The binder covers a mixed surface on an antibiotic biosynthesis monooxygenase from Sphingomonadales. Helices and a short loop present aromatic rings, several alanines and a few charged side chains, and the neighbouring strands add further apolar and charged groups. No binding has been measured, so every structure and outcome described here is a computed prediction.

Target sequence: MLATFFEWRIRPGRETQFREGWDAMTRLLLKENSHGSALFTNEAGHFCAFARWPDRAARDAAFAALAGTEIAAGPYDAMRDAMEREVQRMDLDLVSDLWCPPAPDPVNGRTP

Starting minibinder, 69 residues: SDEALKTAESAKRLLRRIFAEFLEEFPGGDGSMELFMFASQLDKAKDKEERREIMEAFLEFLEEAAARQ

Computed backbone of the complex, before any changes:
């Protein structure tokens, strides 16, 4: 399993725009064999994401399938316009997976 | 070819075709995410000459990516 880590500095006041574009893009990628992603902030206020894939070939195929398509253009442009710069990007190979999301509240029965 | 650069859509099809060929030669090539940037630039290009310039930049990007293999 591959994870790609991203860190972005966001233009002040454009955080919601970036997150909405990121959400939309991530949902498109789930249809293209992604294992999902999560979005965080760090101490500098940058957005960070861990996007998971079966392997590098699956990631490359997914991006190649969506790049330049009408359905991905809006989400991509929203993210790009909100982005001041990409701070870093790195590929990570899975060594151990003990990720455990929070248990859902008994009333709601759902986790994020 | 000048025909592929006639519209943004034909240029984007060429972009994806070239990248697919690149991955056949360099299967671990890092650059799939940059396709979005080049595709967005092709959509915003005013004419065939701007699309040519963008495609030239894309080919240079792939040459650099190949050198990092």
């Amino acid at each position: 399993m591959l994870a790609t880590f991203f860190e972005w500095r966001i233009r002040p006041g454009r955080e919601t725009q970036f997150r909405e574009g990121w959400d939309a893009m991530t949902r498109l990628l789930l249809k293209e064999n992604s294992h999902g992603s999560a979005l965080f902030t760090n101490e500098a206020g940058h957005f960070c994401a861990f996007a998971r894939w079966p392997d590098r070939a699956a990631r490359d195929a997914a991006f190649a399938a969506l790049a330049g398509t009408e359905i991905a253009a809006g989400p991509y442009d929203a993210m790009r316009d909100a982005m001041e710069r990409e701070v870093q990007r790195m590929d990570l190979d899975l060594v151990s997976d003990l990720w455990c999301p929070p248990a859902p509240d008994p009333v709601n029965g759902r986790t994020p | 070819s000048d025909e592929a650069l006639k519209t943004a859509e034909s240029a984007k099809r060429l972009l994806r075709r070239i990248f697919a060929e690149f991955l056949e030669e360099f299967p671990g090539g890092d650059g799939s995410m940059e396709l979005f940037m080049f595709a967005s630039q092709l959509d915003k290009a005013k004419d065939k000459e701007e699309r040519r310039e963008i495609m030239e930049a894309f080919l240079e990007f792939l040459e650099e990516a190949a050198a990092r293999q």

The binder lays its third helix against this surface, with its second helix alongside. Each mutant is made from, and compared with, the best design so far.

## Mutant 1: Leu23Glu

In silico, the affinity of the Leu23Glu mutant falls far below that of the starting design. Leu23, in the binder's second helix, only grazes target Asp60, and with glutamate there the binder cannot be placed reliably. Repulsion between the two carboxylates is a plausible cause. Leucine stays.

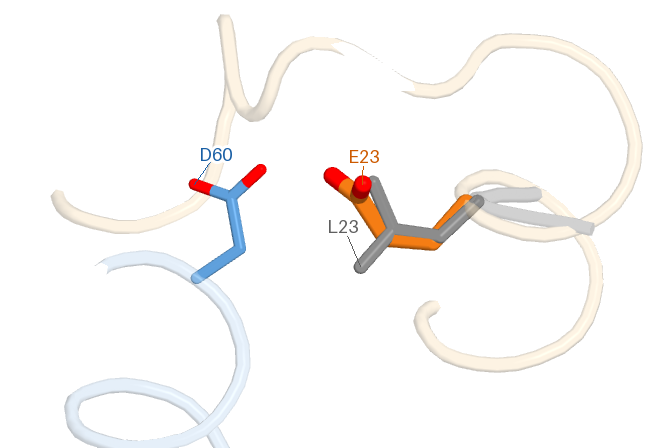
Leu23Glu near target Asp60, with the mutant laid onto the earlier pose, the old side chain gray, the new one orange and the target blue. In every panel, a dashed line is a polar contact in that particular model; some don't hold up in repeat predictions, and the text doesn't count them.

## Mutant 2: Phe36Met

Phe36Met is predicted to give a better binder than the starting design. From the third helix, either side chain rests against target Met25, Phe63, Leu66, Ala67 and Tyr76. Flexible methionine may fit this hydrophobic patch more comfortably than a rigid ring. Binder Ala39 also gains contact with target Ala67, although binder Asp30 now lies near the like charge of target Asp91. Met36 is carried forward.

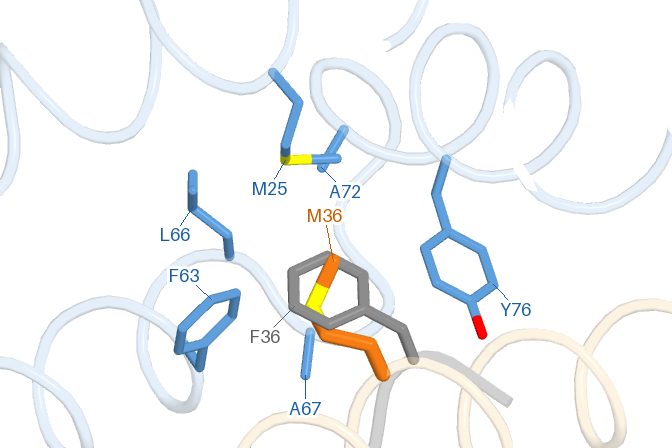
Phe36Met among target Met25, Phe63, Leu66, Ala67, Ala72 and Tyr76.

## Mutant 3: Met36Thr

Modelled in complex with the target, the Met36Thr mutant seems a weaker binder. It adopts a different pose, in which Thr36 meets target Asp60 instead of the hydrophobic patch. Threonine is probably too short and polar to anchor the helix there. Methionine stays.

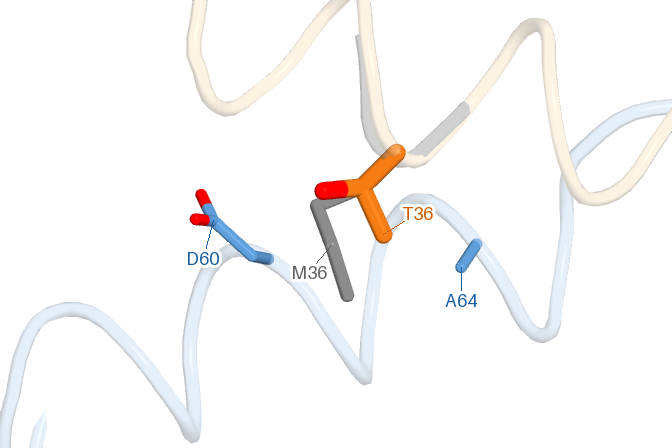
Met36Thr near target Asp60 and Ala64, with the old binder laid onto the new pose.

## Mutant 4: Leu23Phe and Asp43Asn

The mutant combining Leu23Phe and Asp43Asn shows greatly reduced predicted binding. Beforehand, binder Leu23 lies against target Asp60, and Asp43, in the binder's third helix, skims target Gly68. Afterwards, no dependable complex emerges. The larger ring may crowd the interface, or the lost charge may matter, but the effects cannot be separated. Neither change is kept.

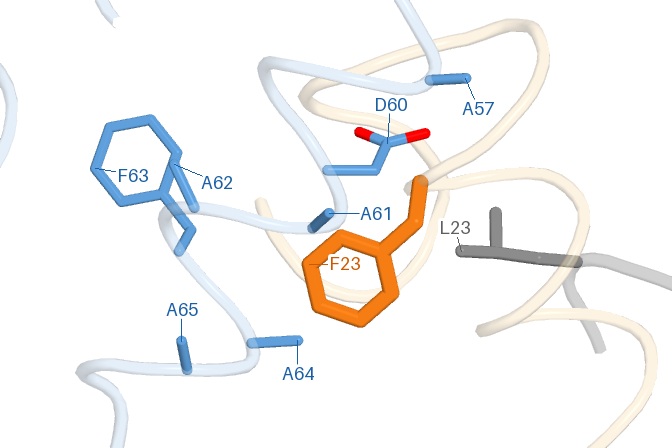
Leu23Phe, laid onto the earlier pose, beside target residues including Asp60, Phe63 and Ala64.

## Mutant 5: Met33Asp

The Met33Asp mutant probably binds far worse, according to the prediction. Met33, in the binder's third helix, nestles against target Phe6, Phe63 and Arg89, whereas the mutant has no well-defined binding position. Aspartate offers little apolar surface, and burying its charge beside two aromatic rings is likely costly, even with an arginine nearby. Met33 is retained.

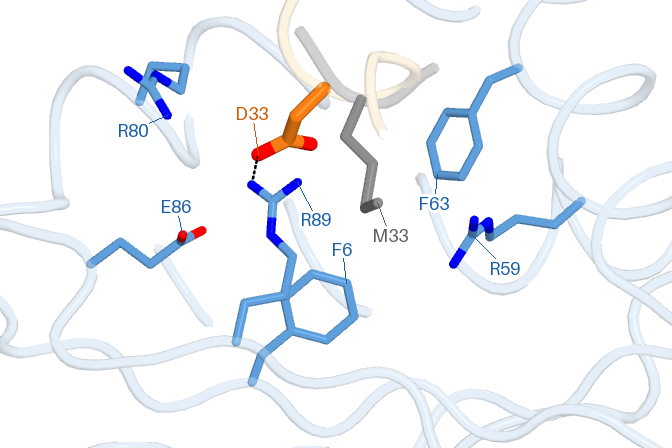
Met33Asp with target Phe6, Arg59, Phe63, Arg80, Glu86 and Arg89.

## Mutant 6: Gly29Lys

In silico, the affinity of the Gly29Lys mutant is on par with the best design so far. This binder loop position trades a marginal contact with target Asp60 for one with target Arg56. Binder Arg16 gains a hydrogen bond to the backbone of target Ala64, but binder Asp30 and Glu34 approach the like charges of target Asp60 and Glu86. Binder Ser32 also loses its packing against target Asp60, and binder Ser40 its hydrogen bond to target Asp77. These shifts may roughly cancel, and the change is not adopted.

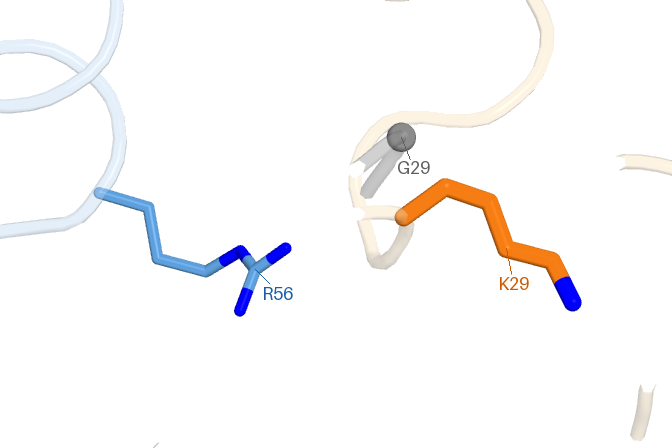
Gly29Lys near target Arg56.

## Mutant 7: Ser32Val

Ser32Val is expected to make a poorer binder. Ser32, early in the binder's third helix, touches target Asp60 and Phe63 and hydrogen-bonds to the aspartate. Valine keeps both neighbours and adds target Arg59, but cannot form that bond. Its apolar, β-branched side chain may suit neither the start of a helix nor these charged surroundings. Serine stays.

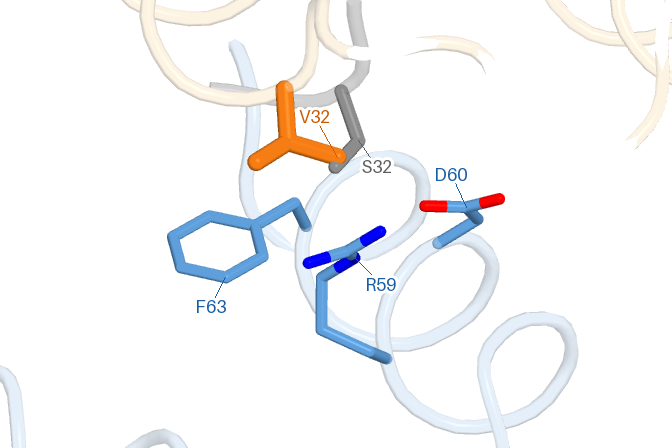
Ser32Val beside target Arg59, Asp60 and Phe63.

## Mutant 8: Leu35Met

The modelled Leu35Met mutant appears to bind more weakly. From the binder's third helix, Leu35 covers target Ala64 and Ala67, while methionine only brushes Ala67. Leucine's forked tip seems the better match for the shallow surface that these small residues form, and it is retained.

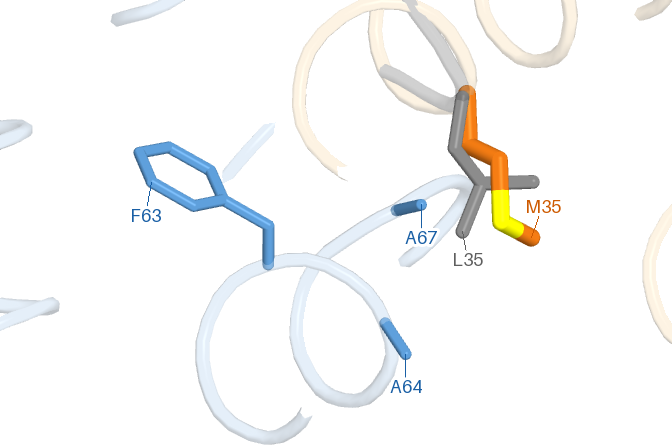
Leu35Met facing target Phe63, Ala64 and Ala67.

## Mutant 9: Arg16Lys

The Arg16Lys mutant shows improved computed binding. Arg16, in the binder's second helix, hydrogen-bonds to the backbone of target Ala67. Lysine bonds to the backbones of both Ala64 and Ala67 and also leans on Ala67. Its compact ammonium group may fit better among the carbonyls exposed where the target helix ends. The gain comes even though binder Ser32 loses its packing against target Asp60, and binder Ser40 its hydrogen bond to target Asp77. Lys16 is carried forward.

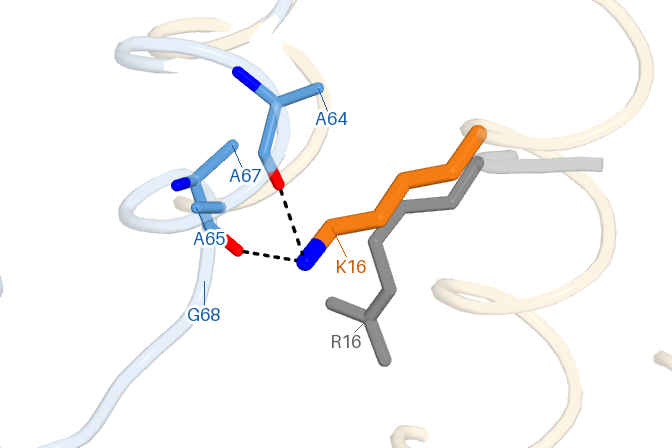
Arg16Lys beside target Ala64, Ala65, Ala67 and Gly68.

## Mutant 10: Phe19Tyr and Asp30Asn

With Phe19Tyr and Asp30Asn together, the prediction is that the mutant probably binds better. In the binder's second helix, Phe19 has no persistent target contact, and tyrosine just reaches target Asp60. In the binder's loop, Asp30 forms a salt bridge with target Arg89 but sits near negatively charged target Asp91. Asparagine instead hydrogen-bonds to target Arg59 and Asp91, makes a backbone hydrogen bond with Arg89, and lies against Arg89 and Asp91. Turning a repulsion into a hydrogen bond could explain the gain, but neither change is tested alone. Both are carried forward.

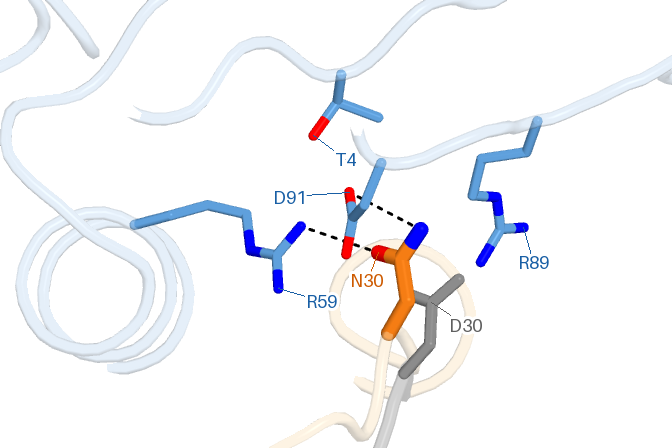
Asp30Asn among target Thr4, Arg59, Arg89 and Asp91.

## Mutant 11: Asn30Ala

In silico, the affinity of the Asn30Ala mutant drops steeply relative to the best design so far. The hydrogen bonds to target Arg59, Arg89 and Asp91 vanish, leaving alanine without a lasting contact, and binder Ser32 loses its bond to target Asp60. The amide appears to fasten the loop to this polar site. Asn30 stays.

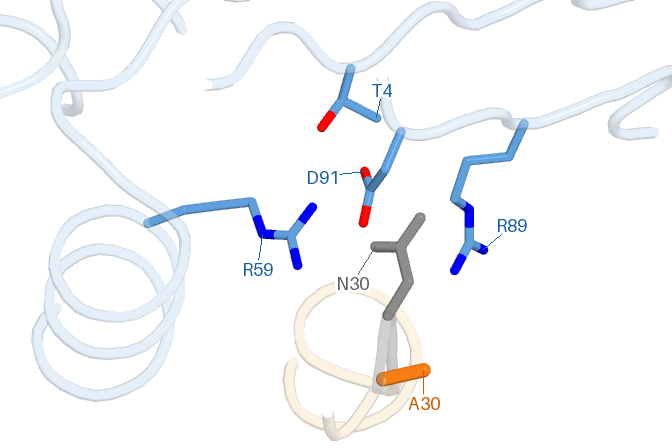
Asn30Ala with target Thr4, Arg59, Arg89 and Asp91.

## Mutant 12: Gly29Ala

Gly29Ala likely gives a better binder, as modelled. Glycine makes a backbone hydrogen bond with target Arg59, which alanine hardly contacts. Hydrogen bonds from binder Asn30 to target Arg59 and from binder Ser32 to target Asp60 also disappear, so the contacts do not explain the gain. Alanine may make the loop less flexible and so cheaper to order on binding. Ala29 is carried forward.

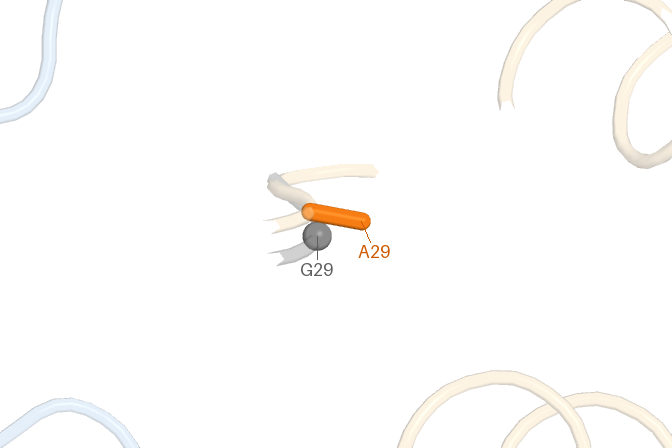
Gly29Ala, with no target residue close enough to be drawn.

## Mutant 13: Asn30Trp

Modelled with the target, the Asn30Trp mutant looks a much weaker binder. Tryptophan spreads over target Thr4, Phe6, Arg59 and Arg89 and still hydrogen-bonds to target Asp91, while binder Ser32 regains its bond to target Asp60. However, the backbone hydrogen bond with Arg89 and the packing against Asp91 are lost. The bulky ring may disturb a close polar fit that extra contacts cannot replace. Asparagine is retained.

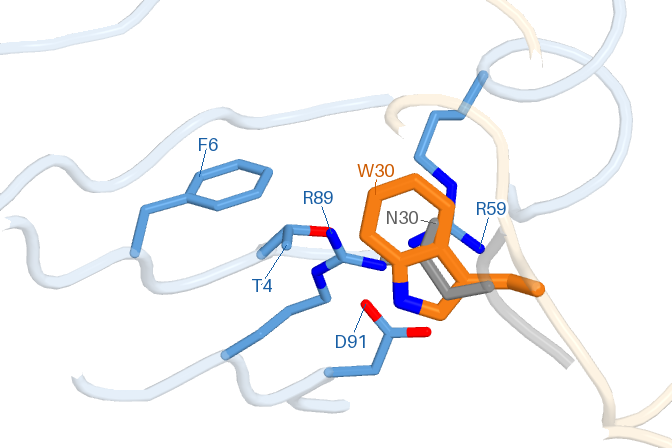
Asn30Trp among target Thr4, Phe6, Arg59, Arg89 and Asp91.

## Mutant 14: Gly31Ile and Ser32Gln

The mutant carrying Gly31Ile and Ser32Gln shows essentially unchanged predicted binding. Binder loop position 31 only skirts target Arg89 with either residue. Gln32 keeps serine's contact with target Phe63 and adds target Arg59. Binder Tyr19 settles against target Asp60 and Ala64 and bonds to the Asp60 backbone, while binder Asn30 loses contact with target Arg59. The added contacts bring no evident net benefit, and neither change is kept.

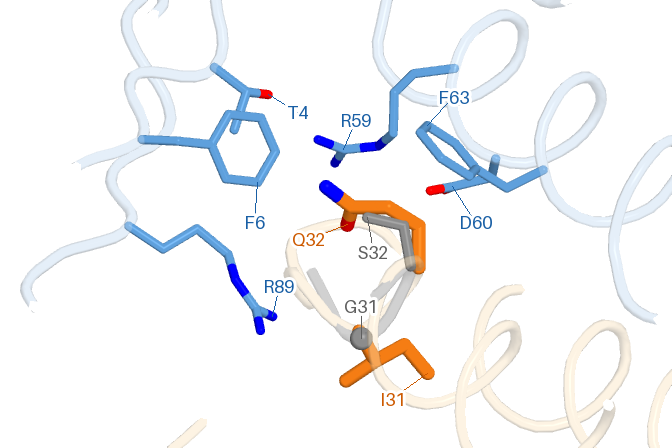
Gly31Ile and Ser32Gln with target Thr4, Phe6, Arg59, Asp60, Phe63 and Arg89.

## Mutant 15: Glu34Trp

The Glu34Trp mutant probably binds far worse, as computed. Glu34, in the binder's third helix, forms a salt bridge with target Arg89, and with tryptophan the binder's placement becomes uncertain. Loss of the charge pair, the added bulk or both could be responsible. Glutamate stays.

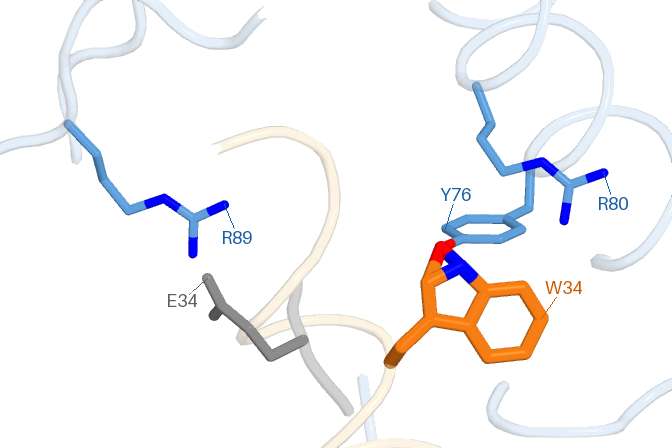
Glu34Trp near target Tyr76, Arg80 and Arg89.

## Mutant 16: Leu35Pro

In silico, the affinity of the Leu35Pro mutant declines sharply. Leucine sits on target Ala64 and Ala67, whereas the mutant yields no trustworthy arrangement of the two proteins. Proline lacks both leucine's reach and a backbone amide hydrogen, so it probably distorts the binder's third helix as well as removing a contact. The change is discarded.

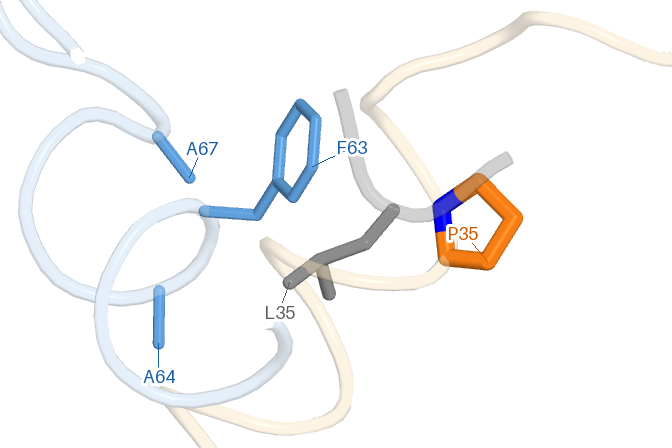
Leu35Pro facing target Phe63, Ala64 and Ala67.

## Mutant 17: Met33Phe

Met33Phe is predicted to give a poorer binder than the best design so far. The ring keeps methionine's contacts with target Phe6 and Arg89, but exchanges target Phe63 for Tyr76 and Met83. Binder Ala29 and Ser32 regain hydrogen bonds to target Arg59 and Asp60, and binder Met36 reaches target Leu66. Binder Asn30, however, loses its contact with target Arg59 and its hydrogen bond to target Asp91. The rigid ring may be accommodated only by shifting the neighbouring loop. Methionine stays.

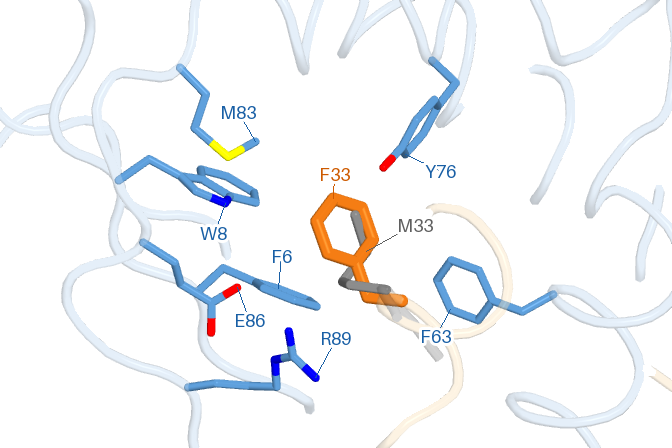
Met33Phe among target Phe6, Trp8, Phe63, Tyr76, Met83, Glu86 and Arg89.

## What the target wants

The best design overall is mutant 12, which carries Arg16Lys, Phe19Tyr, Gly29Ala, Asp30Asn and Phe36Met. It is predicted to bind far better than the starting design, and its interface is modelled with confidence.

Final sequence: SDEALKTAESAKRLLKRIYAEFLEEFPGANGSMELMMFASQLDKAKDKEERREIMEAFLEFLEEAAARQ

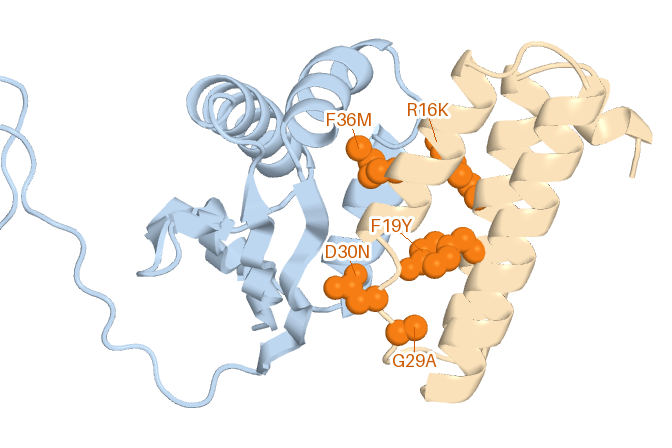
The final complex, with the target pale blue, the binder pale orange and the side chains that differ from the start as orange spheres.

The predictions favor a hydrophobic centre on the binder's third helix. Methionine is preferred at position 33, against target Phe6, Phe63 and Arg89, and at position 36, against target Met25, Phe63, Ala67 and Tyr76. Phenylalanine does less well at both. Over the shallow surface of target Ala64 and Ala67, by contrast, position 35 prefers leucine to methionine.

Around this centre, they favor well-matched polar groups on the binder: Lys16 for the backbone of target Ala64 and Ala67, Asn30 for target Arg89 and Asp91, and Glu34 for the charge of Arg89. Alanine is the best residue tried at loop position 29, and leucine is the safest choice at position 23. Binder Lys12, Ala39, Ser40 and Lys44 meet target Gly68, Ala67, Tyr76 and Asp77 respectively, but their preferences are untested.

The binder changes to avoid, on these predictions, are short polar residues at 33 or 36, an acid at 23, valine at 32, proline at 35, alanine or tryptophan at 30, and tryptophan in place of the salt bridge at 34. Side chains that match the local shape and charge are favored over those that merely touch more of the target.